The target, a DUF2262 domain-containing protein: MARFNFTQDPEEPDLWAAENVPAGDGRPPIHVMIQTDGEEPDSGASKVVKGIIDNLDDHILAAAEFLLDNYSYEHCKKLGIEDDQLLQEETAEAMAEKAVLRALWLFDEDGDGYELWFTLPWDPVHTYDVEFEDGAPVSCSVND

The starting binder, a 112-residue nanobody: EVQLVESGGGLVQAGGSLRLSCVASGIGASLDLMAWYRQPPGNERDWVATIIPDETYYADSVKGRFTVSRDNAKNTLYLQMNSLEPEDTATYYCWDFILRIWGQGTLVTVSS

Folding the sequences together gives this model.
């Protein structure tokens, strides 16, 4: 089950990362980062990551509600973004279709808090970080 | 130490070309989500280009003249700059969206 190839950050010994983690059919692979106490993530941490990935459809749809708070059709039109890259309806389902998950950041090995990091096709300069607590989204921040 | 190191800057005449390199090192350093920025003398840092797994994006001011590419075997991101103009004079930085770090920059000077 838990079979991620984590590598320790040489400058941040509490941070471990895995790249090219499969995220399910039709999705690009993602980066997974885990904050530890300096020890390698154990099978429990890997099981937490696997559980999140196995439920990504639900996570992404829930995150999309928060991503919508950062969406302005009128602003995108002013930037010259073509209609086929924009939401035709401002719904969570439509946003979930356009948002692309890039990374999962686990704040601790127990999985009590984590972030899903997204990019949006109309914004090439930011990531949109949706924070989850106890499996539910609680906020979205824009990171540049 | 984890870092991004830019190189390839220098003095070039208008109409010339340069290729910048950004070598990434660190934890599972990946060139998946990277950007180039530039800071003209006395001005704010401006976005130049972004590369993601399936797409590249360019600021209007450089579109058609600049190309981003990567070589994963060398952990290197490239910025090919053609048809350079004096207004392209700037310190060029690469940025990694995942690591959230900047390089130290490489200076490009385009003379008339």
């Amino acid at each position: 089950m838990a079979r991620f190839n984590f590598t320790q950050d040489p400058e941040e010994p509490d941070l471990w990362a895995a790249e090219n983690v499969p995220a399910g059919d039709g999705r690009p692979p993602i980066h997974v980062m885990i904050q530890t106490d300096g020890e390698e993530p154990d099978s429990g941490a890997s099981k937490v990551v696997k559980g999140i990935i196995d439920n990504l459809d639900d996570h992404i749809l829930a995150a999309a509600e928060f991503l919508l708070d950062n969406y302005s059709y009128e602003h995108c039109k002013k930037l010259g973004i073509e209609d086929d890259q924009l939401l035709q309806e401002e719904t969570a389902e439509a946003m979930a279709e356009k948002a692309v998950l890039r990374a999962l950041w686990l704040f601790d090995e127990d999985g009590d808090g984590y972030e899903l990091w997204f990019t949006l096709p109309w914004d090439p300069v930011h990531t949109y970080d949706v924070e989850f607590e106890d499996g539910a989204p609680v906020s979205c921040s824009v990171n540049d | 130490e984890v870092q991004l190191v830019e190189s390839g800057g220098g003095l070039v005449q208008a109409g010339g070309s340069l290729r910048l390199s950004c070598v990434a090192s660190g934890i599972g350093a990946s060139l998946d989500l990277m950007a180039w920025y530039r800071q003209p003398p006395g001005n704010e840092r401006d976005w130049v280009a972004t590369i993601i797994p399936d797409e590249t994006y360019y600021a209007d001011s450089v579109k058609g003249r600049f190309t981003v590419s990567r070589d994963n075997a060398k952990n290197t991101l490239y910025l090919q700059m053609n048809s350079l103009e004096p207004e392209d004079t700037a310190t060029y930085y690469c940025w990694d969206f995942i690591l959230r770090i900047w390089g130290q920059g490489t200076l490009v000077t385009v003379s008339s």

The site spans several target strands and their neighboring loops. It offers nonpolar surfaces at Ala17, Met33, Trp117, Pro124 and Val125, with charges at Arg102 and Asp129. The nanobody meets it with all three binding loops (CDR1, CDR2 and CDR3) and part of its framework. Residues are numbered sequentially along each chain, not by an antibody scheme.

Each candidate is made from the best design so far, the parent, and compared with it. All structures and outcomes here are computed predictions, untested in the lab.

## Candidate 1: I27L and L33K

In CDR1, Ile27 lies against the target's Gln8, Asp9 and Ala17, and Leu33 against its Arg102. The double mutant scores far below the parent and yields no reliable pose. Lysine may be repelled by Arg102, but its effect cannot be separated from that of I27L.

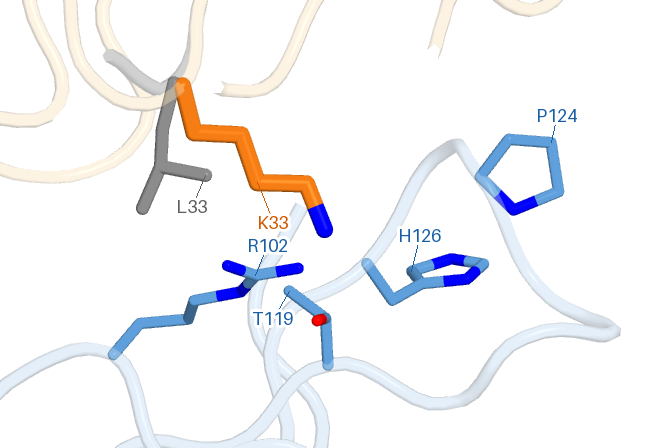
L33K overlaid on the parent's pose, with the old side chain gray, the new one orange, and target Arg102, Thr119, Pro124 and His126 blue. In every panel, a dashed line is a polar contact in that particular model; only those that persist from model to model count as bonds in the text.

## Candidate 2: R100E

Arg100 in CDR3 forms a salt bridge with the target's Asp129, hydrogen bonds to Thr127, and rests on Trp117 and Asn143. Glutamate is predicted to destabilize the complex severely. The binder can no longer be placed with confidence, plausibly because one negative charge would now face another.

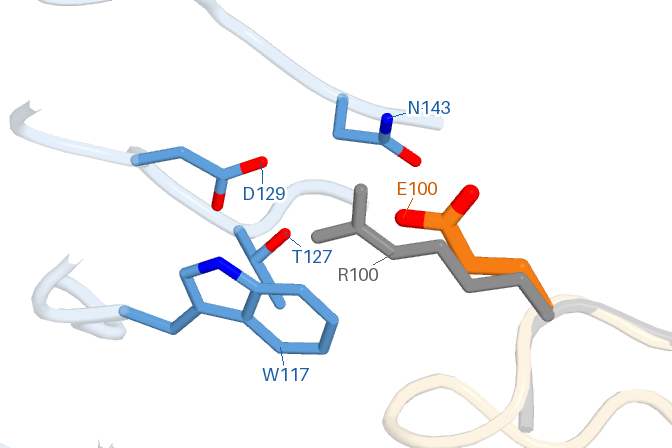
R100E overlaid on the parent's pose, beside target Trp117, Thr127, Asp129 and Asn143.

## Candidate 3: P53G and R100S

Pro53 in CDR2 only grazes the target's Arg102, while the binder's Arg100 pairs with Asp129. This candidate falls far below the parent, and its pose is uncertain. Serine is probably too short to replace arginine's contacts, and glycine may also loosen CDR2.

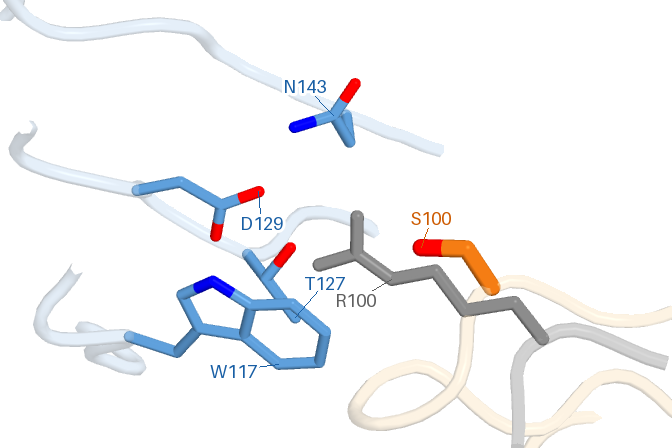
R100S with target Trp117, Thr127, Asp129 and Asn143.

## Candidate 4: S30N and F97L

Ser30 in CDR1 hydrogen bonds to the target's His31, and Phe97 in CDR3 covers its Val125, His126 and Thr127. The pair scores below the parent. Asn30 preserves the hydrogen bond, but Leu97 holds only Thr127, suggesting that the smaller side chain leaves useful surface uncovered.

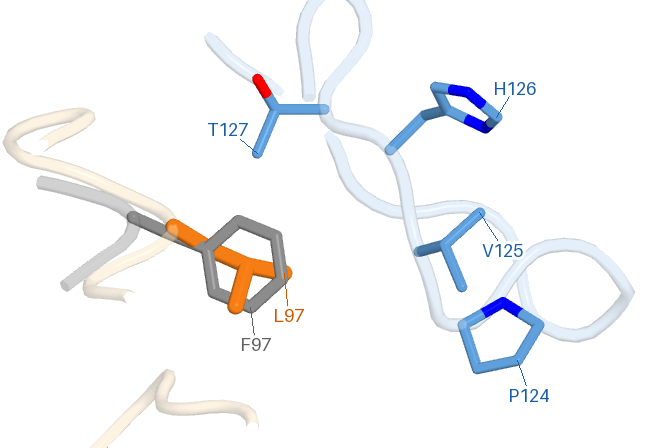
F97L beside target Pro124, Val125, His126 and Thr127.

## Candidate 5: E55T

Glu55 in CDR2 has no lasting contact with the target. Threonine is predicted to stabilize the complex, and this candidate becomes the parent. Thr55 makes no lasting contact either, so contacts do not explain the gain. Shedding a negative charge may help against a target that is acidic overall.

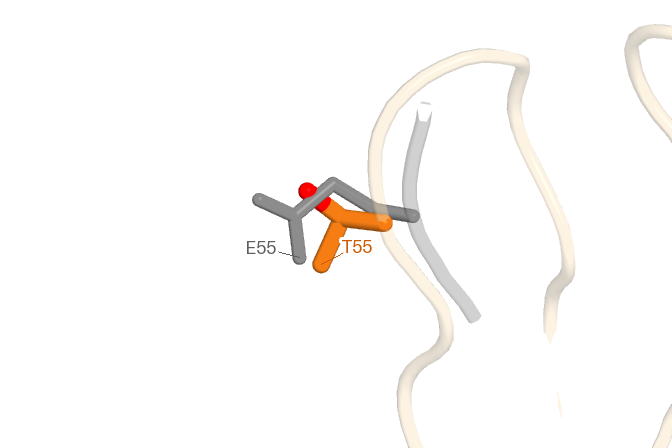
E55T, with no target residue near enough to draw.

## Candidate 6: F97L

In the new parent, the binder's Phe97 sits against target Val125 and Thr127. Leucine, now the only change, scores far below the parent. It merely brushes the target's Pro124 and Thr127. Being hydrophobic is apparently not enough here, and the reach and flat face of the ring likely matter.

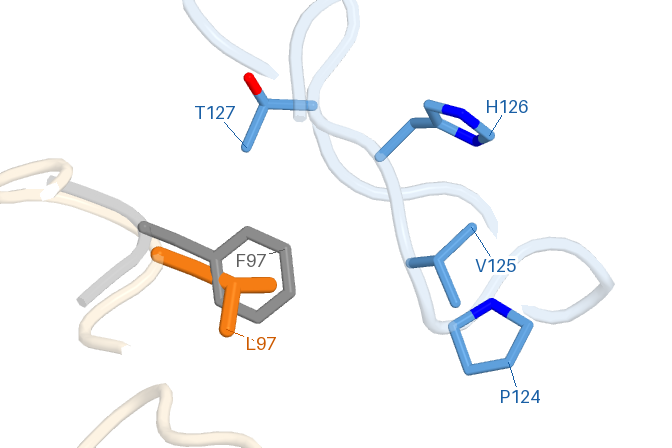
F97L alongside the target stretch from Pro124 to Thr127.

## Candidate 7: R100G

The binder's Arg100 extends past target Trp117 and Asn143 and bonds with Thr127 and Asp129. Glycine is predicted to destabilize the complex greatly, and no dependable pose emerges. Without a side chain, it presumably supplies neither the packing nor the charge pairing.

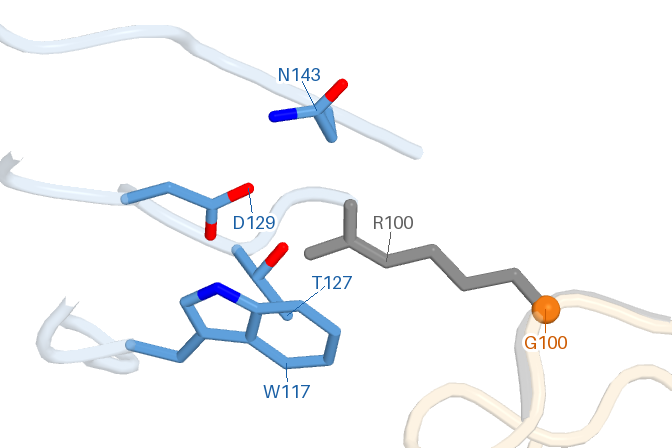
R100G overlaid on the parent's pose, near target Trp117, Thr127, Asp129 and Asn143.

## Candidate 8: S30H and I98Q

In this parent, Ser30 lightly contacts the target's Glu19 and His31, while Ile98 in CDR3 nestles against its His31 and Met33. The candidate scores far lower, with no trustworthy pose. Polar glutamine may suit isoleucine's niche poorly, though the bulkier histidine could share the blame.

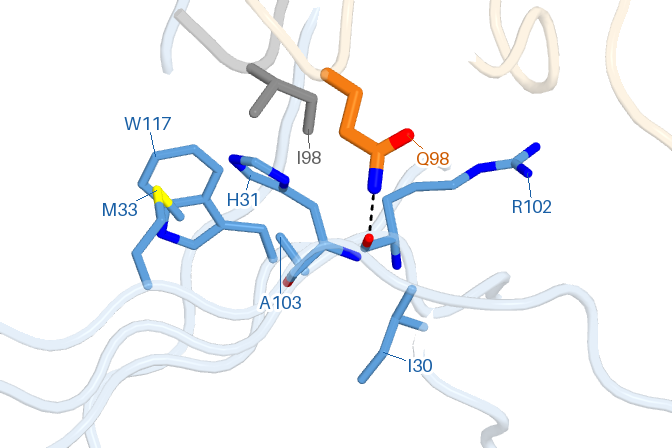
I98Q among target residues including His31, Met33, Arg102 and Trp117.

## Candidate 9: G28N and W95Y

Gly28 in CDR1 skims the target's Glu19, and Trp95 in CDR3 has no persistent partner in this parent. Together the mutations are predicted to destabilize the complex.

Asn28 meets target Ala17, Tyr95 lies against target Asp144 and hydrogen bonds to its backbone, and the binder's Ile52 settles on Arg102. However, the binder's Asp32 loses its hydrogen bond to target His31. That loss, or reduced loop flexibility without glycine, may outweigh the additions.

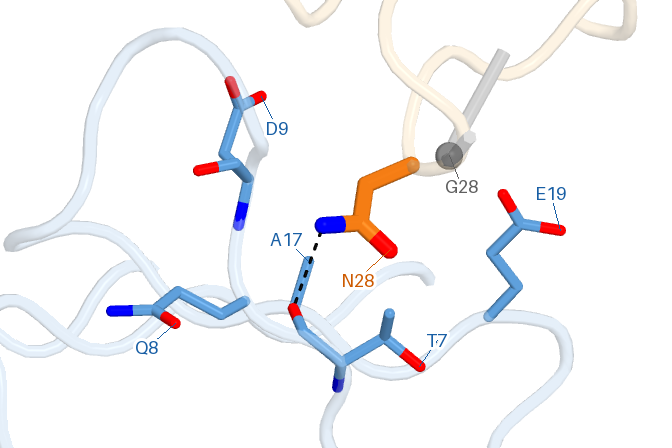
G28N near target Thr7, Gln8, Asp9, Ala17 and Glu19.

## Candidate 10: L31I and P53D

Leu31 in CDR1 makes no regular target contact, and Pro53 in CDR2 just reaches the target's Arg102. This candidate scores above the parent, and both mutations carry forward.

Asp53 forms a salt bridge with Arg102, while Ile31 stays off the interface. The binder's Ile98 also gains contact with Arg102, although its Asp32 lets go of target His31. The new charge pair is the likeliest explanation, but neither mutation is tested alone.

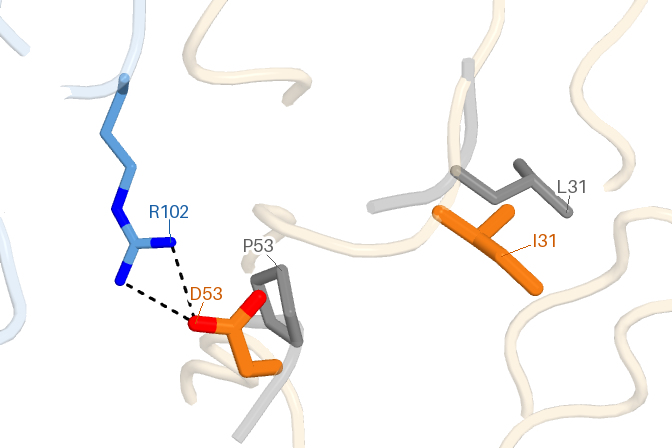
P53D and L31I with target Arg102.

## Candidate 11: T50F

Thr50 in CDR2 touches the target's Pro124 and hydrogen bonds to its backbone. Phenylalanine is predicted to be strongly destabilizing. Its ring contacts both Pro124 and Val125 but cannot make the hydrogen bond, so a small polar side chain seems the better match for this loop.

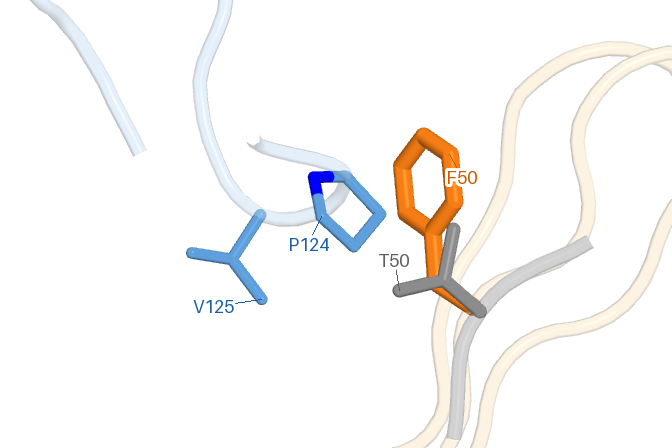
T50F beside target Pro124 and Val125.

## Candidate 12: G28Y and R100Q

The binder's Gly28 now hydrogen bonds through its backbone to target Glu19, and Arg100 still bridges to target Asp129. The double mutant scores far below the parent.

Tyr28 keeps the backbone bond, adds a hydrogen bond to target Asp9, and spreads over Asp9, Leu15, Ala17 and Glu19. Gln100 hydrogen bonds to target Thr127 and Asp129 and touches Asn143, but loses the salt bridge and the Trp117 contact. Neutral hydrogen bonds seem a poor substitute, though tyrosine may carry its own cost.

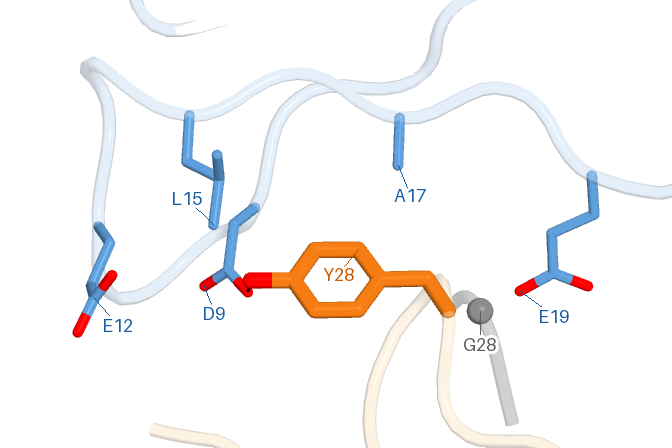
G28Y with target Asp9, Glu12, Leu15, Ala17 and Glu19.

## Candidate 13: A29L and R100G

Ala29 in CDR1 sits at the fringe of the target's Glu19, while Arg100 occupies the target patch around Trp117 and Asp129. A large destabilization is predicted. Leu29 adds no firm contact, Gly100 holds nothing, and the binder's Ile98 slips off target Arg102. Given the result for R100G alone, the missing arginine probably dominates.

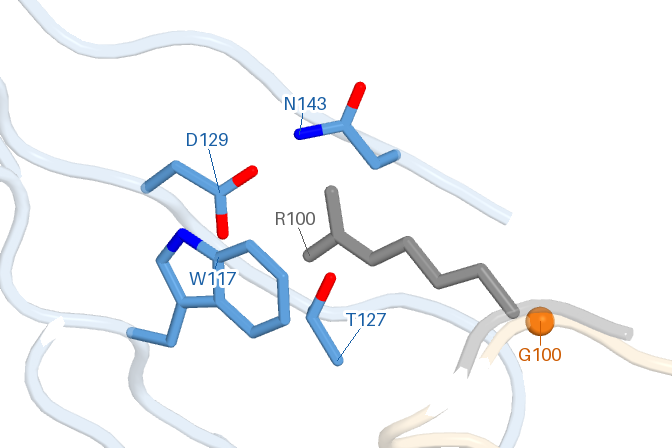
R100G facing target Trp117, Thr127, Asp129 and Asn143.

## Candidate 14: I27F and I52L

In the current parent, Ile27 in CDR1 rests on the target's Thr7, and Ile52 in CDR2 has only a glancing contact with its Arg102. The pair is predicted to stabilize the complex and becomes the parent.

Phe27 stretches across target Gln8, Asp9, Leu15, Trp16 and Ala17, and Leu52 meets Thr119. The binder's Asp32 regains its bond to target His31, and its Ile98 trades Arg102 for Met33. The ring's broad coverage is a plausible reason for the gain, but either mutation could contribute.

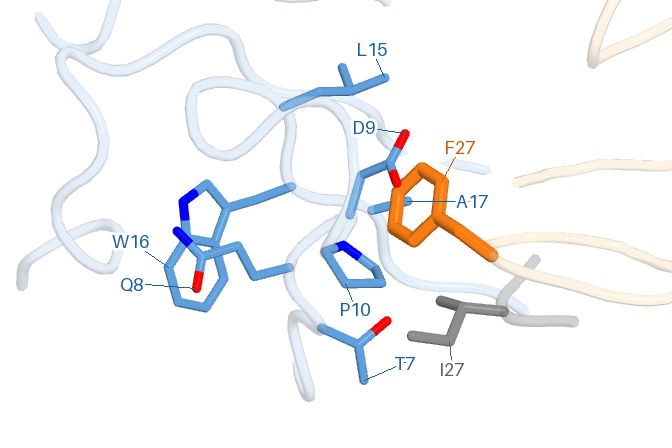
I27F with target Thr7 to Pro10 and Leu15 to Ala17.

## Candidate 15: D53W and Y57I

In CDR2, Asp53 pairs with the target's Arg102, and Tyr57 leans on its Pro124. This candidate scores far below the parent. Trp53 contacts target Pro28 and Pro29 instead, Ile57 stays on Pro124, and the binder's Asp32 loses its bond to His31. Giving up the salt bridge likely hurts, as may removing the tyrosine ring.

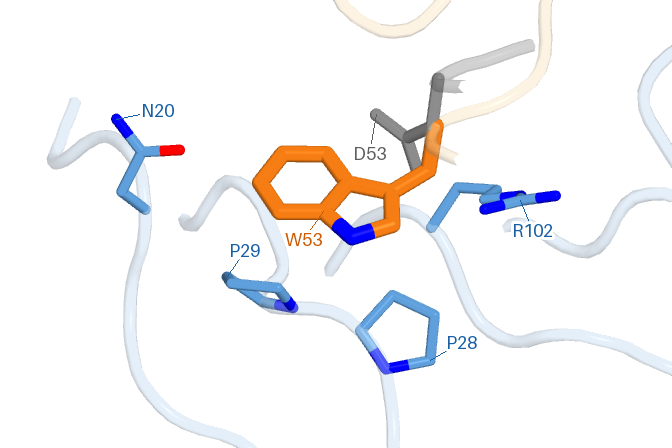
D53W near target Asn20, Pro28, Pro29 and Arg102.

## Candidate 16: R100Y

The binder's Arg100 still engages target Trp117, Thr127, Asp129 and Asn143. Tyrosine is predicted to destabilize the complex sharply. It preserves the packing against Trp117 and Asn143 and the hydrogen bond to Thr127, but the Asp129 salt bridge disappears, as does the bond from binder Asp32 to target His31. With so much else retained, the positive charge looks central to arginine's role.

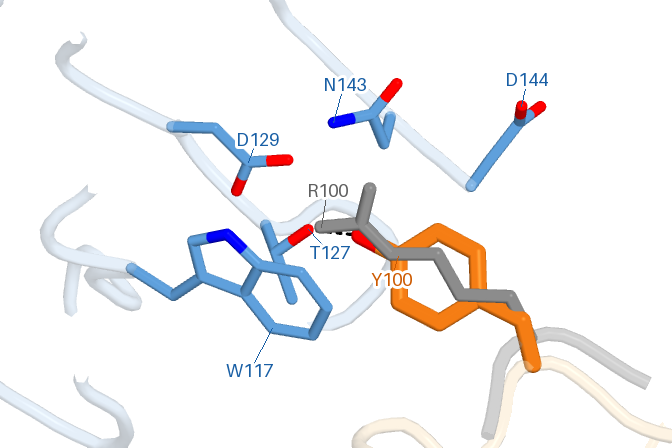
R100Y among target Trp117, Thr127, Asp129, Asn143 and Asp144.

## Candidate 17: Y57F and F97L

The binder's Tyr57 contacts target Pro124, and its Phe97 contacts Val125 and Thr127. The result scores below the parent. Phe57 keeps Pro124, but Leu97 loses Val125. Elsewhere, binder Phe27, Asp32 and Ile98 lose target Trp16, His31 and Met33, respectively. F97L is the likelier cause, although the contacts do not explain why the drop is milder than with F97L alone.

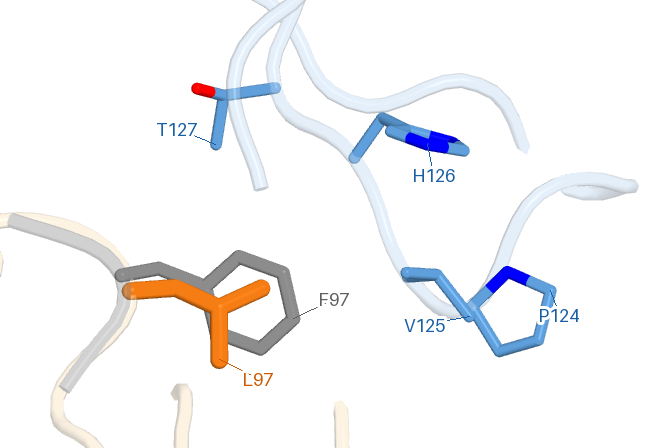
F97L next to target Pro124, Val125, His126 and Thr127.

## What this target wants

The best design is candidate 14, which carries I27F, L31I, I52L, P53D and E55T. It scores far above the starting nanobody, and its interface is modelled with confidence.

Its sequence: EVQLVESGGGLVQAGGSLRLSCVASGFGASIDLMAWYRQPPGNERDWVATILDDTTYYADSVKGRFTVSRDNAKNTLYLQMNSLEPEDTATYYCWDFILRIWGQGTLVTVSS

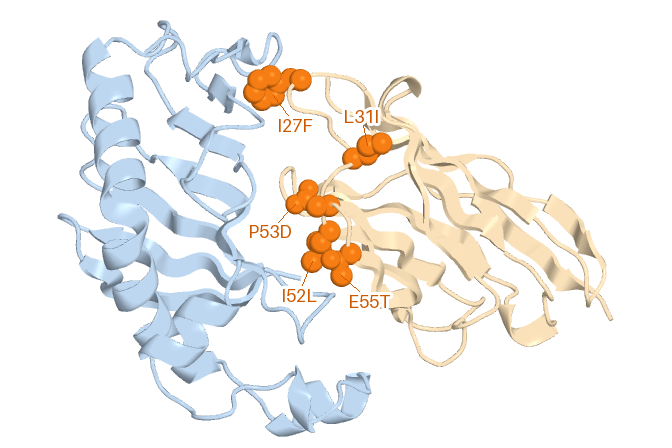
The final complex, with the target pale blue, the binder pale orange, and side chains that differ from the start as orange spheres.

The predictions most consistently favor arginine at binder position 100, where it lies along target Trp117 and pairs with Asp129. They also favor phenylalanine at 97 over target Val125 and Thr127, and a small hydrogen bond donor, threonine, at 50 for the backbone of target Pro124. Single mutations support each of these choices, along with threonine over glutamate at 55, outside the direct contacts.

With less certainty, because the evidence comes from paired mutations, they favor an aromatic ring at 27 for the target surface around Leu15 and Ala17, aspartate at 53 opposite Arg102, and nonpolar side chains at 33, 52 and 98.

The changes they disfavor are removing or reversing the charge at 100, shrinking 97 to leucine, putting a bulky ring at 50, and probably placing a positive charge beside target Arg102. In these models, extra contact surface does not make up for a lost salt bridge.